Fitting a minibinder to a BrnT family toxin

How can a small helical protein cover greasy patches that lie among charged side chains and polar loops? That was the problem posed by this site on a BrnT family toxin from Acidobacteriaceae. Burying nonpolar surface generally helps binding, while burying a polar group without a partner carries a cost. Every structure and binding outcome here was predicted by computation, not measured.

Target sequence: MLVSSIAGVLNSAAANIYNVYTLRGQMNAVFLYHGQQFTWDLEKAATNLAKHGVAFEHACEVFFDPFVRIEDGGTDEEQREAAIGLTEDWNVLYVIHLMREGETIRIVSARIATAQERRRYEDE

Starting binder, 68 residues: MAEESRADEEELEEMRRELEELMRISPSPSLDPIMIFVYKKLKRAFGNPELLRKAREMVEFLKEKVKQ

This is the structural model for those sequences.
Amino acid sequence: MLVSSIAGVLNSAAANIYNVYTLRGQMNAVFLYHGQQFTWDLEKAATNLAKHGVAFEHACEVFFDPFVRIEDGGTDEEQREAAIGLTEDWNVLYVIHLMREGETIRIVSARIATAQERRRYEDE
Amino acid sequence: MAEESRADEEELEEMRRELEELMRISPSPSLDPIMIFVYKKLKRAFGNPELLRKAREMVEFLKEKVKQ
């Protein structure tokens, strides 16, 4: 994208695309946010929102935090990582995710970071 | 207190202008989403000195990245 002004940059990044597909009996969202593709299980997103008050659309924001901290996801599950980072409205989230083929990020869970996790983020 | 609020507003406006310039001159479209992320955060930092400081850190980081 050859963008020469703030207005052009904001317009080119303003569009978000949301699609739904079924794979192996699971309904999945595909969410394109600022040129980065995210996916998640729709049932997991609904339960995560009910339990933690965090929408996965909101969780995507942390991946654009220039100071995001990426850690091991804390389990033996292959590829699982944790992102500790800021949303656009200055909340610190803890986001479990998987890196998929084609640089797609699959969000598994998201919640407000604990005080200890926030301290790890701030100590970088 | 009115002076602090005005100074905060002036710092926010300065950071906004700096980000707008960076977005204009940046050679890398991969930085655009990060600049927009920081730009949106400026609107929510008003009245909070700690958030203003963190926002300034992000702007300075982006200045350095554009130089690279």

Each round mutated the best design so far. Residues belong to the binder unless marked as the target's.

Round 1 made M23F in helix 1, where methionine lay against target I6 and V9. Predicted affinity rose greatly, and the mutation was kept. Phenylalanine held those contacts and reached target S4 and S5, while E20 gained contact with target S5 and hydrogen bonds to the backbone of target I6 and A7. The broad ring probably seated this segment more snugly.

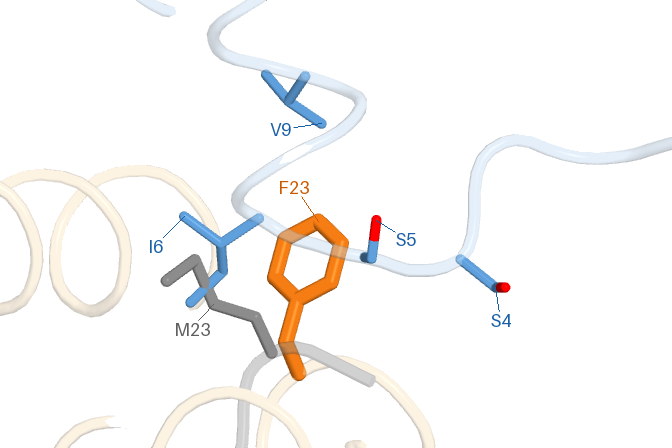
M23F beside target S4, S5, I6 and V9, with the old side chain gray, the new one orange and target residues blue. These views use one predicted model apiece and draw its polar contacts as dashes; the text goes by what most predictions agree on, which may be fewer bonds.

Round 2 tried F23Q/P33L/K54A. F23 covered target S4, S5, I6 and V9; P33 in helix 2 met target H34 and F64; K54 in helix 3 touched target W90 and formed a salt bridge with target E122. The combination strongly disfavored predicted binding and was dropped. No reliable complex emerged, so lost ring packing, crowding at position 33 and the missing charge all remained possible causes.

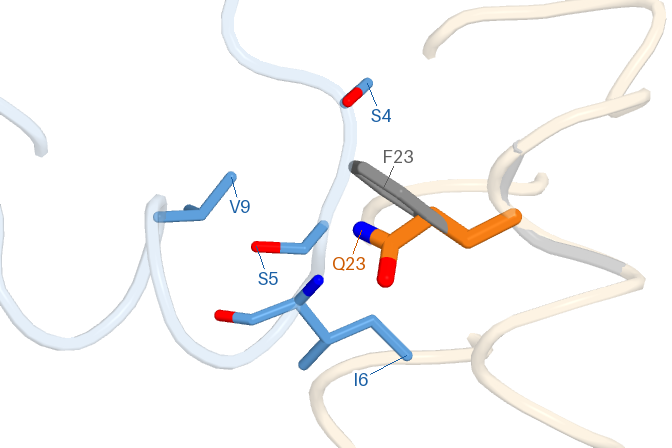
F23Q overlaid on the earlier pose, with target S4, S5, I6 and V9.

Round 3 introduced K41A/E57K. In helix 2, K41 contacted target L86, E88 and W90 and hydrogen-bonded to the backbone of target T87; E57 in helix 3 grazed target F67. Modelled binding improved, and both mutations were carried forward. A41 gave up target L86 and T87 but retained a hydrogen bond from its own backbone to target W90, which M58 now also touched. K57 stayed peripheral, and an E20 hydrogen bond and the R44 salt bridge to target D89 disappeared. A closer fit at 41 or a better charge at 57 may have outweighed these losses.

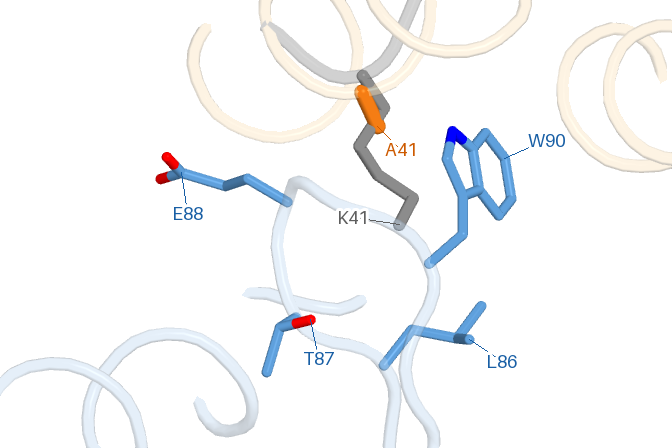
K41A with target L86, T87, E88 and W90.

Round 4 tested E20Q/I34V/F37T. E20 hydrogen-bonded to the backbone of target I6, I34 touched target P66, and F37 in helix 2 nestled among target E61, F64, D65, P66, L86, T87 and E88. Calculations indicated that the set strongly disfavored complex formation, and it was discarded. The binder could not be placed with confidence, plausibly because threonine cannot fill the space of a phenyl ring, though the other mutations may have contributed.

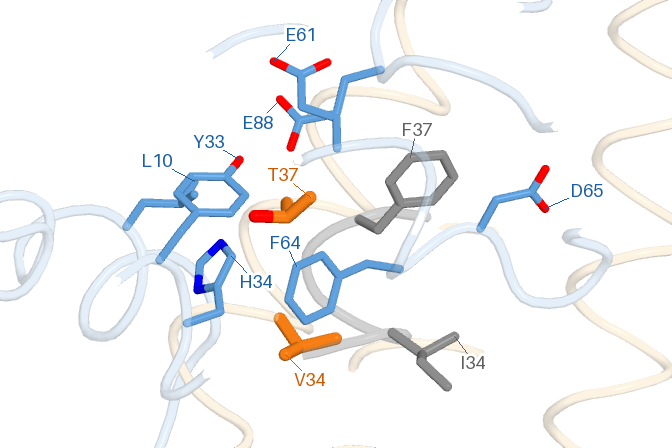
F37T and I34V overlaid on the earlier pose, near target H34, E61, F64 and E88.

Round 5 paired I34V/Y39K in helix 2, where I34 rested on target P66 and Y39 on target I6 and L10. Predicted engagement was greatly reduced, and neither was kept. V34 still reached target P66, but K39 found no steady partner, E20 lost target I6 and F23 lost target S4. Tyrosine had probably covered a nonpolar patch ill suited to lysine's charge, although its role was not isolated.

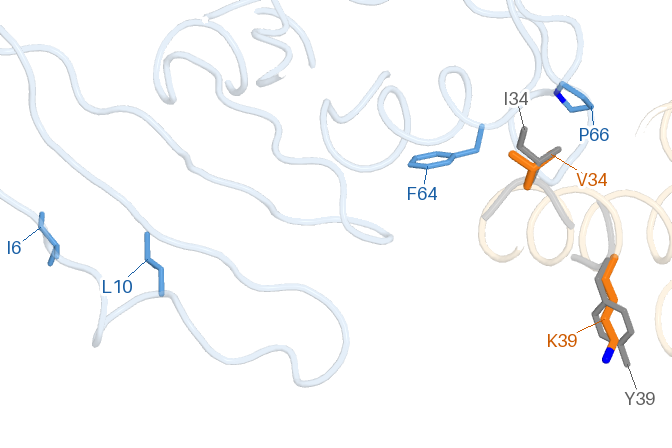
I34V and Y39K with target I6, L10, F64 and P66.

Round 6 brought R44K/A45G/K57I. R44 touched target D89, A45 in the loop after helix 2 touched target W90, and K57 skimmed target F67. Computed affinity fell sharply, and the set was dropped. No dependable complex was available to explain why; a loop loosened by glycine was one possibility.

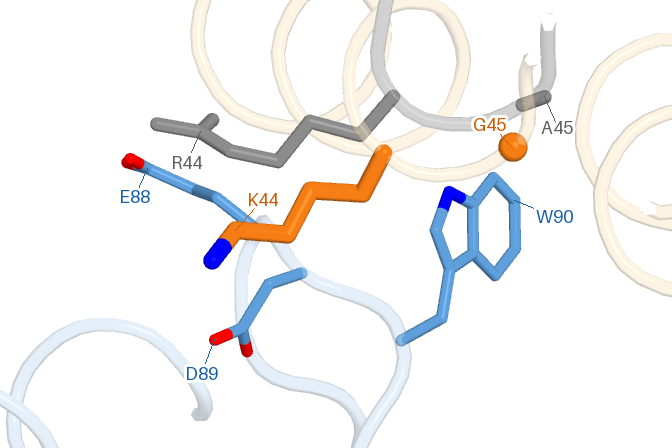
R44K and A45G overlaid on the earlier pose, with target E88, D89 and W90.

Round 7 made A41G alone, removing a methyl group beside target E88 and W90. This strongly disfavored predicted binding, so alanine stayed. The variant had no well-defined placement. Glycine offers less packing surface and tends to destabilize helices, which may have unsettled the backbone hydrogen bond to target W90.

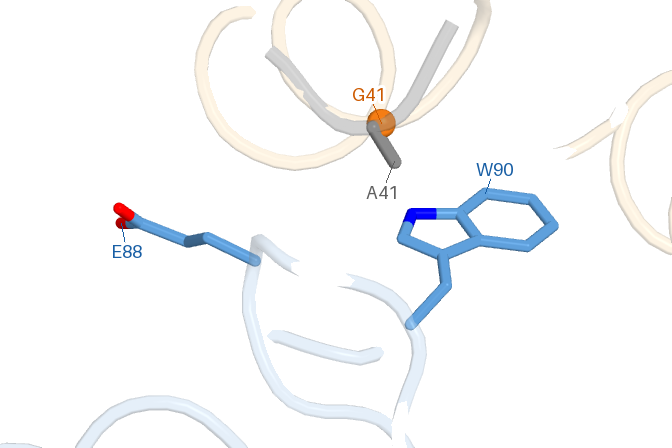
A41G with target E88 and W90.

Round 8 combined F23L/K40Y/A55L. F23 covered the target's N-terminal segment, K40 in helix 2 touched target L10 and formed a salt bridge with target E88, and A55 in helix 3 met target W90. Modelled binding deteriorated markedly, and the set was rejected. L23 lost target S4 and S5, Y40 kept its packing without the salt bridge, and L55 still met target W90. R44 picked up a salt bridge to target E88, but E20 lost its hydrogen bond, and F37 and V38 left target P66. Added bulk may have shifted helix 2.

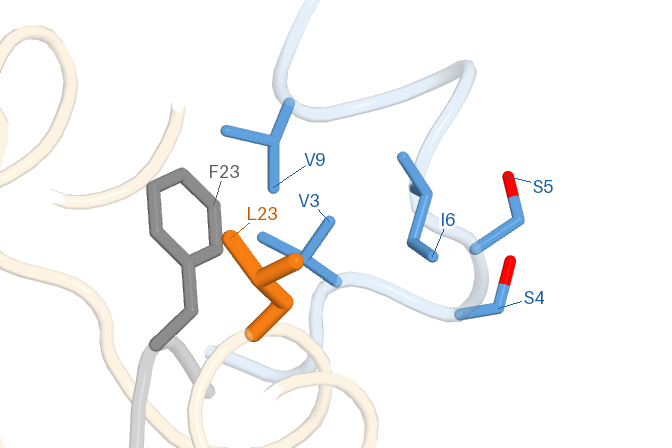
F23L with target V3, S4, S5, I6 and V9.

Round 9 tried F23W, enlarging the ring that lay over target S4, S5, I6 and V9. Calculations indicated a roughly neutral effect on complex formation, so phenylalanine remained. Tryptophan kept all but target S4, E20 regained its bond to target A7, and A41 lost target E88. This patch apparently accepted either ring, with no reward for extra size.

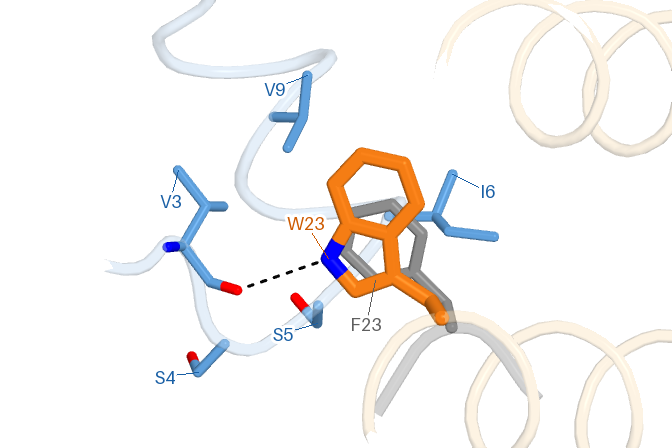
F23W with target V3, S4, S5, I6 and V9.

Round 10 applied F37L/L42D/F61M. F37 sat between the target loops bearing P66 and E88, L42 brushed target W90, and F61 in helix 3 lay on target P66 and F67. Predicted engagement was much reduced, and the mutations were dropped. No trustworthy complex resulted. Losing both rings or placing aspartate near an acidic target loop could have been responsible.

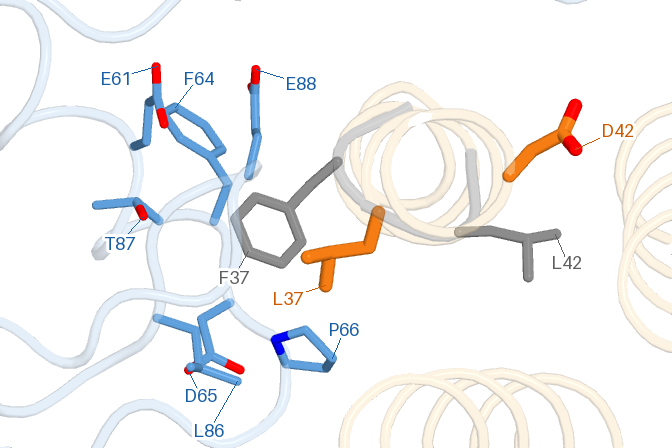
F37L and L42D overlaid on the earlier pose, near target F64, P66, L86 and E88.

Round 11 made L51D in helix 3, where leucine touched target W90. Expected affinity was essentially unchanged, and leucine stayed. Aspartate still met target W90, K54 gained target F67, L86 and Y121, and E20 lost its packing against target I6. Tolerance of a charge suggested that position 51 was partly exposed to water.

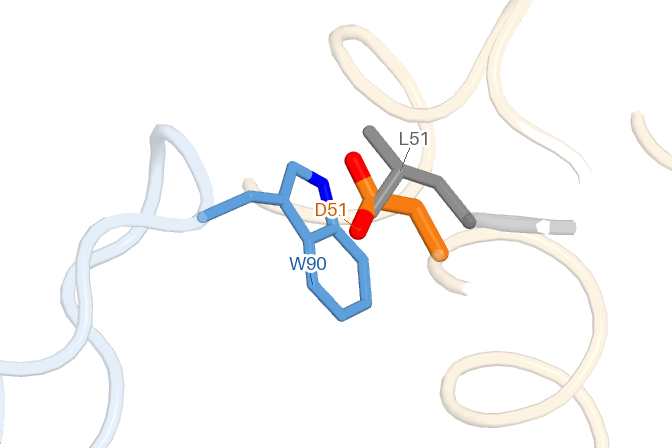
L51D with target W90.

Round 12 tested E20F/A41H. E20 hydrogen-bonded to the backbone of target I6, and A41 sat against target E88 and W90. The pair strongly disfavored modelled binding and was discarded. No convincing arrangement was found. Phenylalanine cannot replace glutamate's hydrogen bond, and a rigid histidine ring may have crowded a spot that had accommodated flexible lysine.

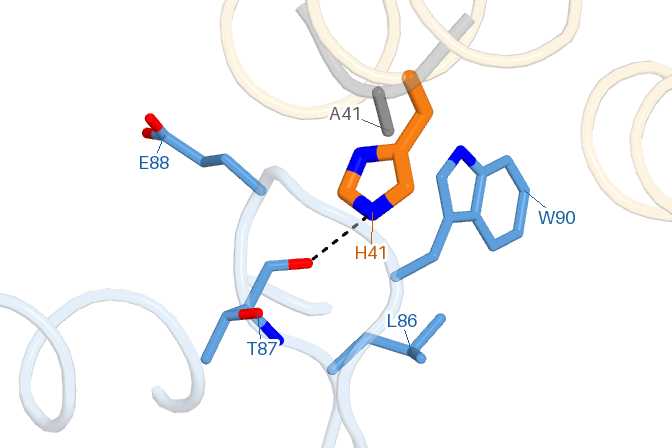
A41H with target L86, T87, E88 and W90.

Round 13 introduced I25E/L51R/F61H. I25 in helix 1 had no lasting target contact, L51 touched target W90, and F61 met target P66 and F67. Predicted binding improved, and all three were carried forward. E25 remained off the interface, R51 kept target W90, and H61 kept only target F67. Elsewhere, E20 bonded to the backbone of target A7, I34 reached target F64 and K54 reached target Y121, while A41 lost target E88. More polar edges may have helped the binder settle, but the contacts singled out no mutation.

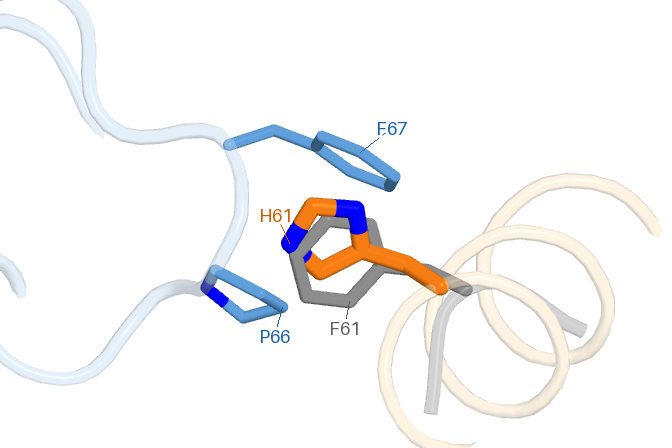
F61H with target P66 and F67.

Round 14 made I36T/F37L in helix 2. I36 lay against target I6 and H34, and F37 occupied its hollow beside target F64 and L86. Computed affinity was greatly lowered, and the pair was dropped. The binder's position became uncertain, probably because shrinking these neighbors removed central nonpolar packing.

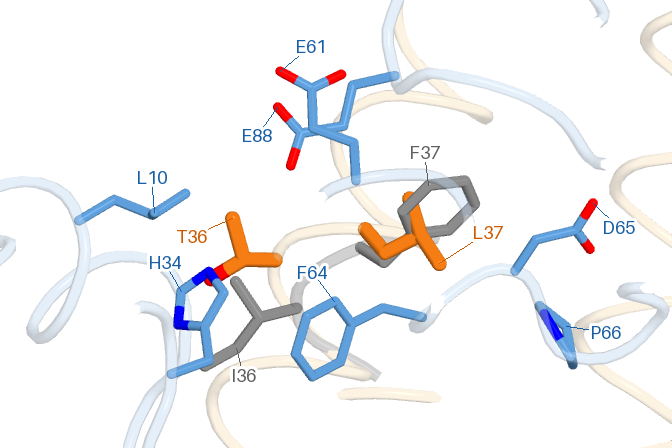
F37L and I36T overlaid on the earlier pose, near target L10, H34, F64 and P66.

Round 15 tried F37L/A55K, changing the same central ring and the alanine facing target W90. This heavily disfavored predicted binding and was rejected. Again no reliable complex formed. The repeated losses with F37L suggested that leucine filled the hollow poorly, though lysine might also have crowded target W90.

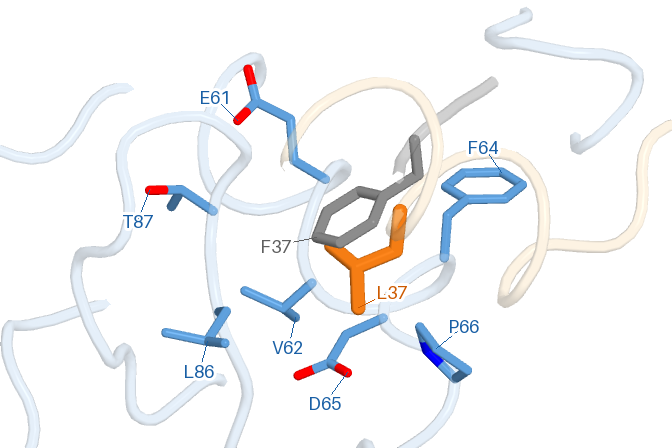
F37L overlaid on the earlier pose, near target E61, F64, P66 and L86.

Round 16 combined E20W/Y39M/M58W. E20 bonded to the backbone of target I6 and A7, Y39 covered target I6 and L10, and M58 in helix 3 met target P66 and F67. Modelled binding deteriorated severely, and none was kept. Without a credible complex the cause stayed open, with lost hydrogen bonds and tryptophan's bulk both plausible.

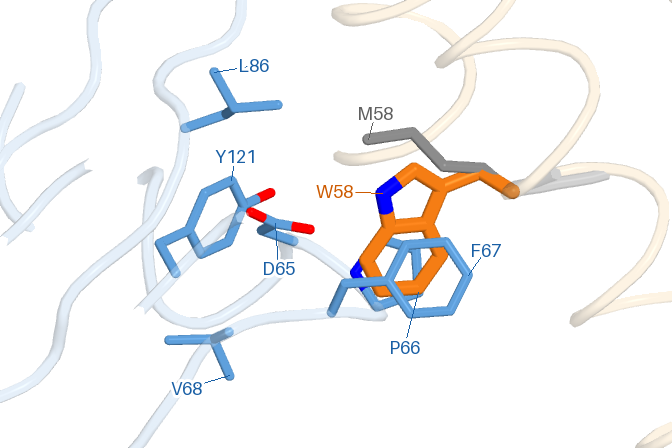
M58W overlaid on the earlier pose, near target P66, F67, L86 and Y121.

Round 17 made R44H at the end of helix 2, where arginine only brushed target E88, D89 and W90. Calculations indicated little effect on complex formation, so arginine stayed. Histidine rested against target D89 and W90, but packing at this rim seemed to add little.

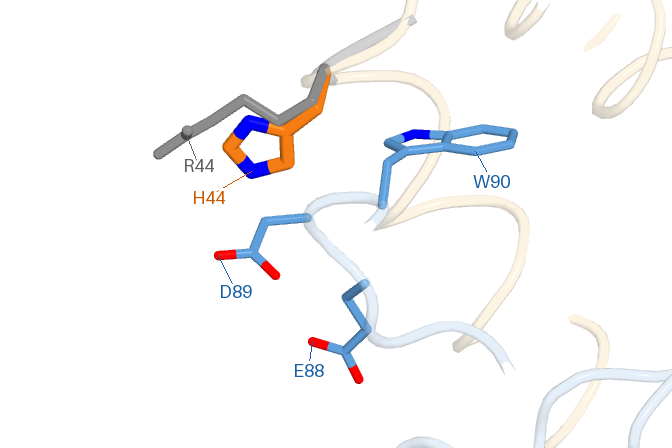
R44H with target E88, D89 and W90.

Round 18 tested F23Y/F37A, altering the ring over target I6 and V9 and the ring between target P66 and E88. Predicted engagement was greatly reduced, and the pair was discarded. No clear binding arrangement survived. Emptying the central hollow seemed the likelier cause, although tyrosine at 23 was never tested alone.

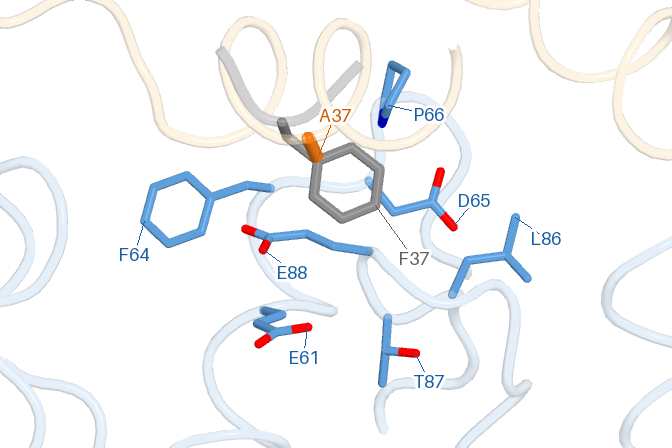
F37A overlaid on the earlier pose, near target F64, P66, L86 and E88.

The best design overall came from round 13. It carried M23F/I25E/K41A/L51R/E57K/F61H and was predicted to bind far better than the start.

Final sequence: MAEESRADEEELEEMRRELEELFRESPSPSLDPIMIFVYKALKRAFGNPERLRKARKMVEHLKEKVKQ

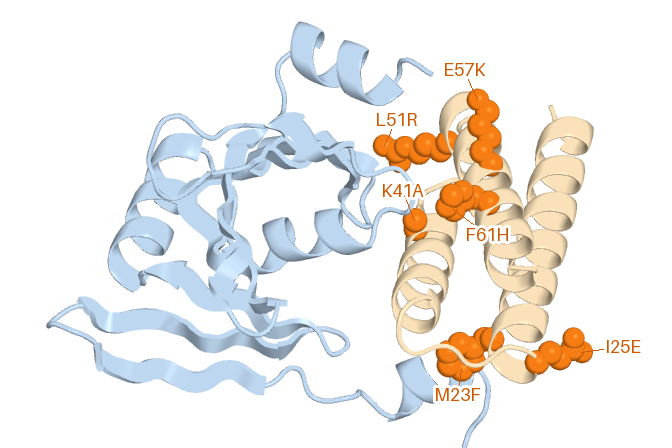
The final complex, with the target pale blue, the binder pale orange and side chains that differ from the start as orange spheres.

The predictions favored an aromatic side chain at binder position 23, either phenylalanine or tryptophan, over the target's N-terminal segment, with E20 nearby to hydrogen-bond to its backbone. Helix 2 carried the center: F37 between the target loops, nonpolar P33, I34, I36 and V38 around it, Y39 over target I6 and L10, and K40 paired with target E88. Every variant lacking F37 fared far worse, though each carried other mutations too.

Beside target W90, the favored design placed alanines at 41 and 55, while M58 covered target P66 and F67. Positions 44, 51, 57 and 61 accepted polar or charged side chains. The predictions argued directly against glycine at 41 and, less certainly because the mutations came in groups, against shrinking F37, putting a charge at 39, giving up the polar bonds of E20 or K40, and adding bulk at 55 or 58.